User: The target is a thioredoxin family protein from Roseobacteraceae, and the binder is a 94-residue minibinder.

Target sequence: MAWIGGGVVVLGGATLFGTRSVLAKVAERDLTRLGQGVPTVVQVHDPQCPTCNALQSQTRQALKGFGQDELQYLVADIKTQEGQSFAGRYGVPHVTLLLFDGEGNLVETLQGMRPAAELRPAFERLAK

Starting binder sequence: SSDDDLAALARIFRSILRDFARRNGIDDDREIDRTARVVAAYARDNGLASASAASADDDDALRRYRRIGARFYKDIESMYRWRRRRAAASSSSS

Predicted complex (target, then binder):
Amino acid sequence: MAWIGGGVVVLGGATLFGTRSVLAKVAERDLTRLGQGVPTVVQVHDPQCPTCNALQSQTRQALKGFGQDELQYLVADIKTQEGQSFAGRYGVPHVTLLLFDGEGNLVETLQGMRPAAELRPAFERLAK
Amino acid sequence: SSDDDLAALARIFRSILRDFARRNGIDDDREIDRTARVVAAYARDNGLASASAASADDDDALRRYRRIGARFYKDIESMYRWRRRRAAASSSSS
Repeated sequence: MAWIGGGVVVLGGATLFGTRSVLAKVAERDLTRLGQGVPTVVQVHDPQCPTCNALQSQTRQALKGFGQDELQYLVADIKTQEGQSFAGRYGVPHVTLLLFDGEGNLVETLQGMRPAAELRPAFERLAK
Repeated sequence: SSDDDLAALARIFRSILRDFARRNGIDDDREIDRTARVVAAYARDNGLASASAASADDDDALRRYRRIGARFYKDIESMYRWRRRRAAASSSSS
């Protein structure tokens, strides 16, 4: 019923999308999810940096088609103490992707701007 | 076709970024090419540029493209300097 009605679908859709978007962003920033059985791409990210946002867009495009149980995406936000400590542990700046196996071992570091077409093969190897 | 538009935009931004890099003695064609492709996708996806809507001779479009490229070039320069500082720090550590 609600999903059939245009007004109700819009209201429910907008509310649901808004809640899912916030929950997804909170889950993406939970770095304790690293190493819990799922290969993981961690983006060392500055949300105020247009270059980081452009890389994030390419990264999300390359992640299409992977389920959450196949390949996980996390954000180490360097504007937070937790994200900055994480980036410091690996000695990398923003505009960096860190690729971890399911056990939390760093497998590959991708620094700099990379289009989705270059990221996808690395993600496919990681998710195997 | 959207792939043709991205390729055309990437060529435009590659030329712009190469001009900026040349002025600063940065000669990393691979990084310039990678960045140009990402900038083209960003500009198209945010409605900032379209190869089919602009010609290379349109002065206003070219100025707009240069402003976009300048934002991304500063990050290329910063990453390049960071790599050089890190390499120097690694070689001097004991």

What does the site look like?

Model: It combines helical residues of the target, including P50, T51, A54, Q58 and E118, with strand residues such as V95 and Q111 and the loops G91 to H94 and G112 to P115. Binder helix 2 meets it through R34, T35, R37, V38 and Y42, and helix 3 through R71, F72, D75, M79, W82 and R86. All structures and effects on binding here are computed, not measured. Each trial mutates the best design so far, called the template, and is compared with it.

User: What does A89→S do in the binder?

Model: By the model, binding is about as likely as before, so the template stays. Neither alanine nor serine keeps a lasting contact with the target from this spot on helix 3, so the added hydroxyl has no apparent partner there.

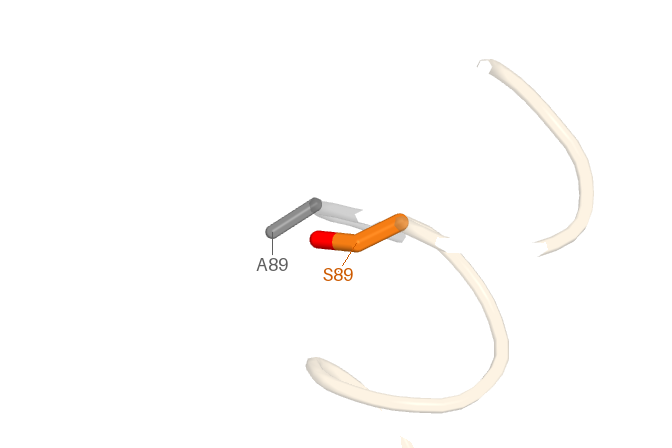
A89→S is shown with the old binder laid onto the new pose, the old side chain gray and the new one orange; target residues, blue in close-ups, are too distant to appear. Only one of the repeated predictions is pictured each time, with dashes for its possible hydrogen bonds; the description keeps to bonds found in a majority of the models.

User: And F72→S?

Model: The mutant is less likely to bind, by the model, and is dropped. F72 on binder helix 3 rests against target T51, A54 and M113, whereas the serine version cannot be placed reliably. A small polar side chain probably leaves this largely nonpolar patch uncovered.

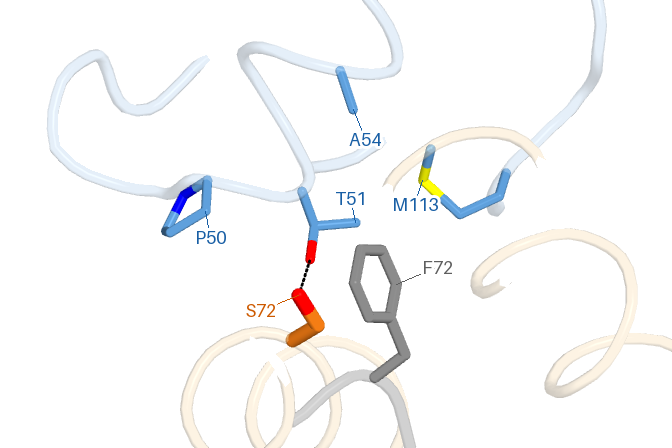
F72→S is shown with target P50, T51, A54 and M113.

User: What about V38→A?

Model: The model makes this design less likely to bind, so valine stays. From binder helix 2, V38 nestles among target A54, Q58, M113, R114 and P115. With alanine, no dependable arrangement of the complex emerges, perhaps because losing two methyl groups leaves a gap in the middle of the interface.

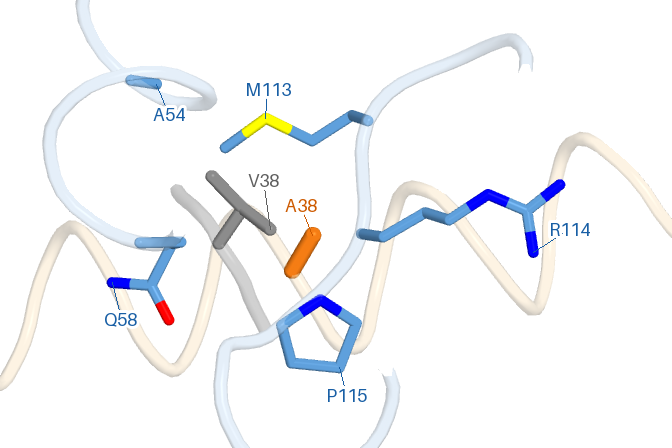
V38→A is shown with target A54, Q58, M113, R114 and P115.

User: How do D45→E and I68→V fare together?

Model: They leave the predicted chance of binding essentially unchanged, and neither is kept. On binder helix 2, D45 has no regular target partner, and the longer glutamate only grazes target S57. Position 68 on helix 3 holds no contact with either side chain.

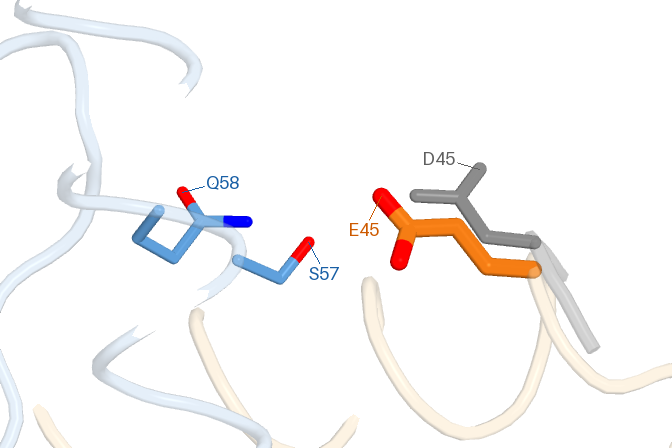
D45→E is shown with target S57 and Q58.

User: What happens with R34→V?

Model: Binding becomes less likely, by the model, and the template stands. R34 on binder helix 2 lies against target P115 and forms a salt bridge with E118, despite the nearby positive charge of target R114. The valine mutant has no trustworthy placement, which suggests that arginine's reach and charge outweigh that repulsion.

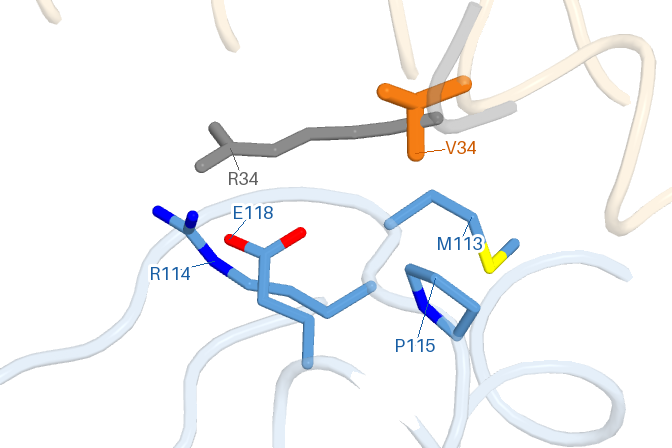
R34→V is shown with target M113, R114, P115 and E118.

User: And A56→S?

Model: The design is about as likely to bind in the model, and the mutation is left behind. Position 56 sits in a binder loop, where neither alanine nor serine consistently meets the target.

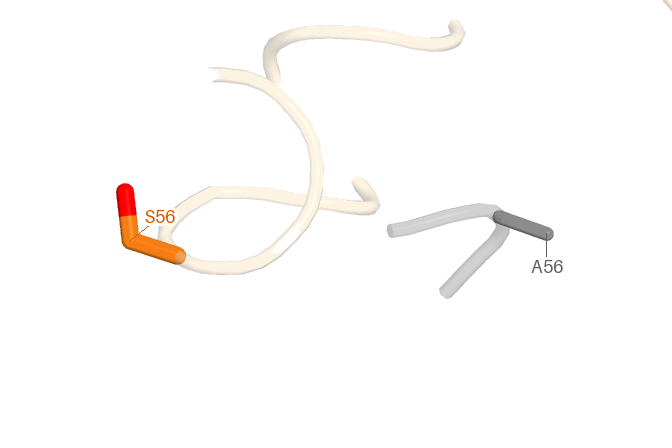
A56→S is shown with the old binder laid onto the new pose and no target residue near enough to draw.

User: What does R37→M do?

Model: The predicted likelihood of binding holds level, so the template is unchanged. R37 on binder helix 2 leans on target P115 and pairs with the charge of E118. Methionine keeps the proline contact without the salt bridge, while binder W82 gains contact with target G91. This particular salt bridge therefore seems dispensable.

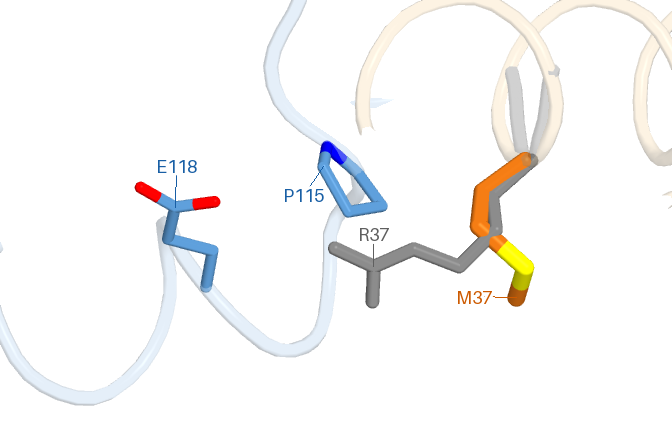
R37→M is shown with target P115 and E118.

User: What about E31→I with V38→I?

Model: By the model, the pair is less likely to bind, and both are discarded. On binder helix 2, E31 only brushes target G112 and M113, while V38 fits among A54, Q58 and M113 to P115. The double mutant settles into no convincing position. Isoleucine may crowd the space that valine fills, but the trial cannot separate the two mutations.

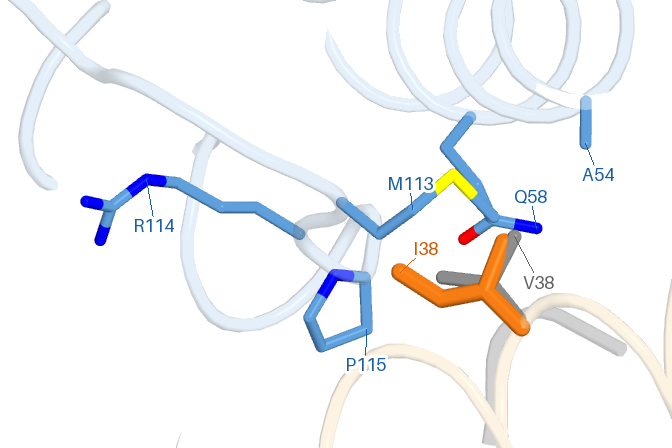
V38→I is shown with target A54, Q58, M113, R114 and P115.

User: How does D75→E fare?

Model: This design is far more likely to bind, by the model, and becomes the template. D75 on binder helix 3 touches target T51 and hydrogen bonds to it. Glutamate keeps those interactions, adds a hydrogen bond to target H94 and lies against V95. Its extra methylene plausibly carries the same charge farther into the site. Elsewhere, binder M79 gains contact with target Q111, and binder R37 loses its salt bridge to E118.

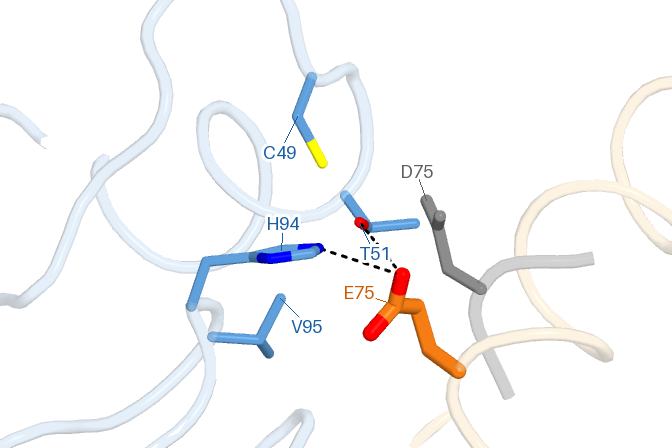
D75→E is shown with target C49, T51, H94 and V95.

User: And R34→V together with R83→H?

Model: Predicted binding is far less likely, so neither is carried forward. In the template, binder R34 bridges to target E118, while R83 on helix 3 merely sits near the like charge of target R114. The mutant cannot be positioned with confidence. Losing R34 is a plausible cause, since R34→V alone also hurts, but the share of R83→H is unknown.

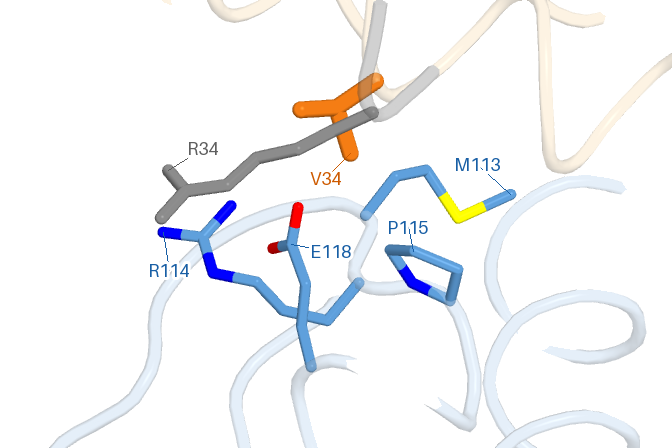
R34→V is shown with target M113, R114, P115 and E118.

User: What comes of M79→I?

Model: The model finds it more likely to bind, and it becomes the template. M79 on binder helix 3 contacts target Q111 and G112, while isoleucine retains only G112, and the salt bridge from binder R37 to target E118 returns. A shorter side chain may fit better beside the target loop, though the local contacts do not clearly explain the gain.

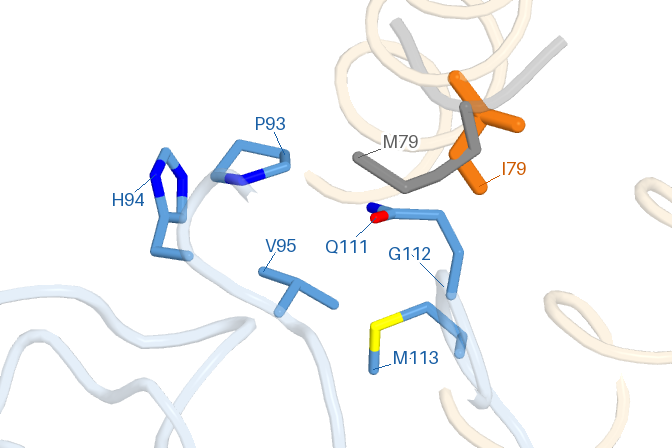
M79→I is shown with target P93, H94, V95, Q111, G112 and M113.

User: What about R37→E with I79→S?

Model: Together they make the binder more likely to bind, by the model, and both enter the template. E37 still rests on target P115 but gives up the salt bridge with E118. S79 trades isoleucine's contact with target G112 for a hydrogen bond to Q111, whose amide suits a hydroxyl partner. Binder R34 also gains contact with target R114, and binder W82 hydrogen bonds to the backbone of target G91. Neither mutation can take the credit alone.

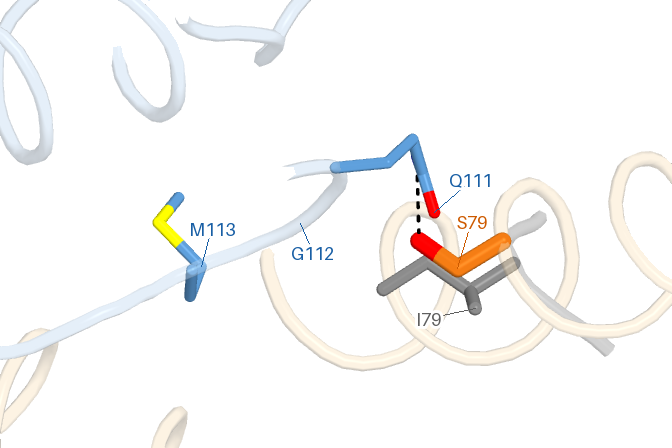
I79→S is shown with target Q111, G112 and M113.

User: What does R71→A do?

Model: It leaves the design less likely to bind in the model, so arginine stays. R71 on binder helix 3 lies against target P50, while alanine only skims T51. Arginine's long side chain may provide useful cover for the proline ring.

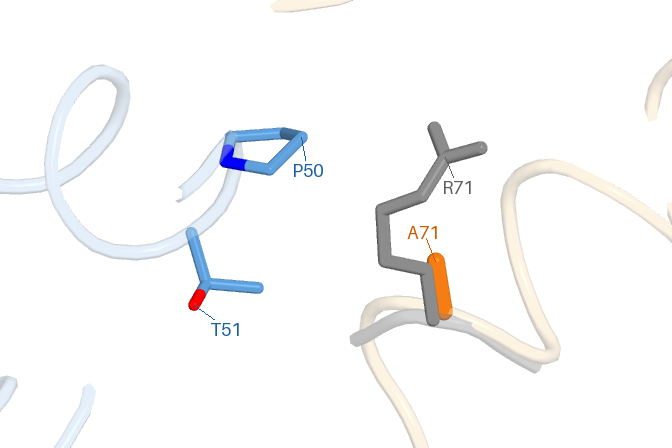
R71→A is shown with target P50 and T51.

User: And W82→R?

Model: By the model, this mutant is far less likely to bind, and it is set aside. W82 on binder helix 3 presses against target P93 and Q111 and hydrogen bonds to the G91 backbone. With arginine, the binder's placement becomes uncertain. Arginine can also donate hydrogen bonds, so the broad, rigid ring is probably what is missed, though the added charge may contribute.

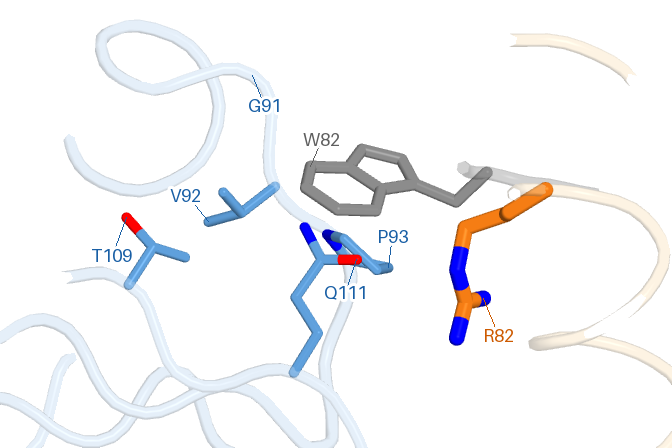
W82→R is shown with target G91, V92, P93, T109 and Q111.

User: How about R71→Q?

Model: Binding is about equally likely by the model, and the template keeps R71. Glutamine replaces arginine's firmer contact on target P50 with a light touch on P50 and T51. Since glutamine is tolerated and alanine is not, some side-chain length may matter more here than positive charge.

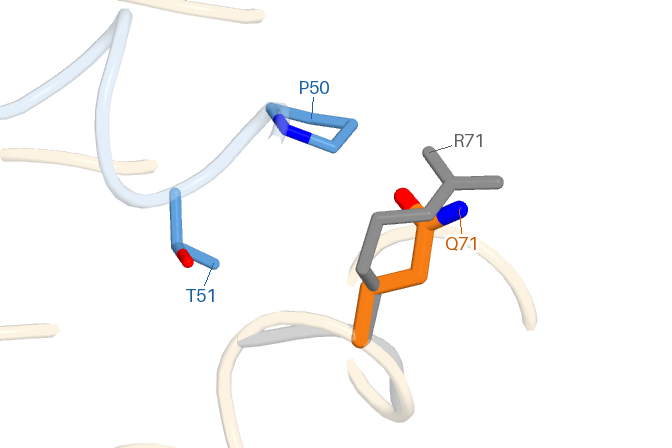
R71→Q is shown with target P50 and T51.

User: What happens with R34→D and R71→F?

Model: The combination is far less likely to bind, according to the model, and is not kept. Binder D34 still touches target P115, but it puts a negative charge near E118, where arginine forms a salt bridge. Binder F71 loses the contact with target P50 and scarcely reaches T51. Charge repulsion is a reasonable explanation, although either mutation could contribute.

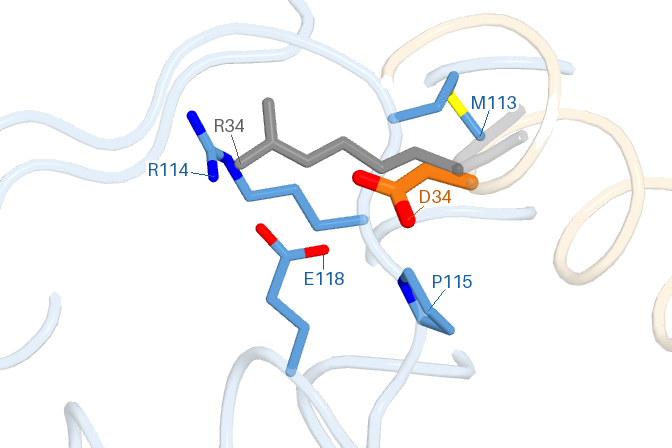
R34→D is shown with target M113, R114, P115 and E118.

User: And D45→E by itself?

Model: The modelled chance of binding is much the same, so the template stays. Binder D45 has no lasting target contact, while glutamate reaches far enough to hydrogen bond to target S57. A bond at the rim may gain little because it replaces bonds to water.

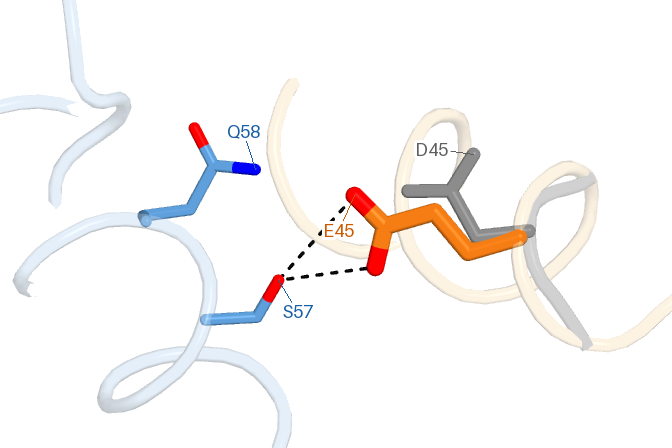
D45→E is shown with target S57 and Q58.

User: Which design is best overall?

Model: It is the template carrying R37→E, D75→E and M79→S, the last reached by way of isoleucine. By the model, it is far more likely to bind than the starting design, and its interface is predicted with confidence.

Final binder sequence: SSDDDLAALARIFRSILRDFARRNGIDDDREIDRTAEVVAAYARDNGLASASAASADDDDALRRYRRIGARFYKEIESSYRWRRRRAAASSSSS

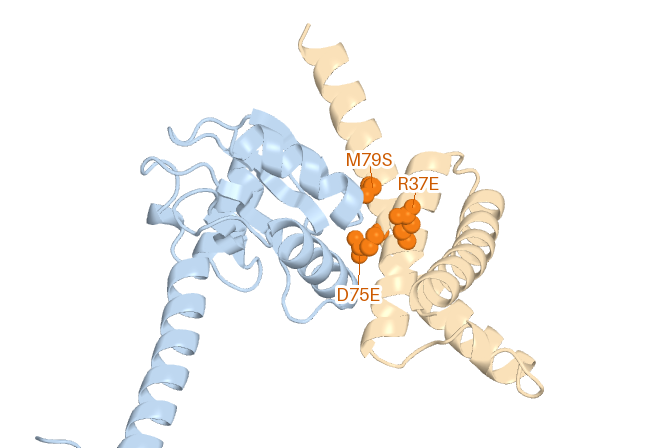
The whole final complex is shown with the target pale blue, the binder pale orange and the side chains that differ from the start as orange spheres.

User: What does this target want from a binder?

Model: The predictions favor a closely fitted nonpolar center, with binder V38 and F72 both covering target A54 and M113, flanked by T35 and Y42. On one side they favor arginine at binder position 34, paired with target E118. On the other they favor tryptophan at 82, against target P93 and Q111 and bonded to the G91 backbone.

The clearest predicted gain from a single mutation comes from glutamate at binder position 75, which reaches target T51 and V95, although its bond to H94 is absent from the final design. Serine at 79, bonded to target Q111, is favored in combination with glutamate at 37, which needs no salt bridge. Position 71 appears to suit a long, flexible side chain, arginine or glutamine, near target P50.

The predictions argue against shrinking binder V38 or F72, cutting R71 back to alanine, putting arginine at 82 or putting valine at 34. Aspartate at 34 and isoleucine at 38 are also suspect, though each appears only alongside another mutation. Conservative mutations at binder positions 45, 56, 68 and 89, at or beyond the edge of the interface, make little predicted difference.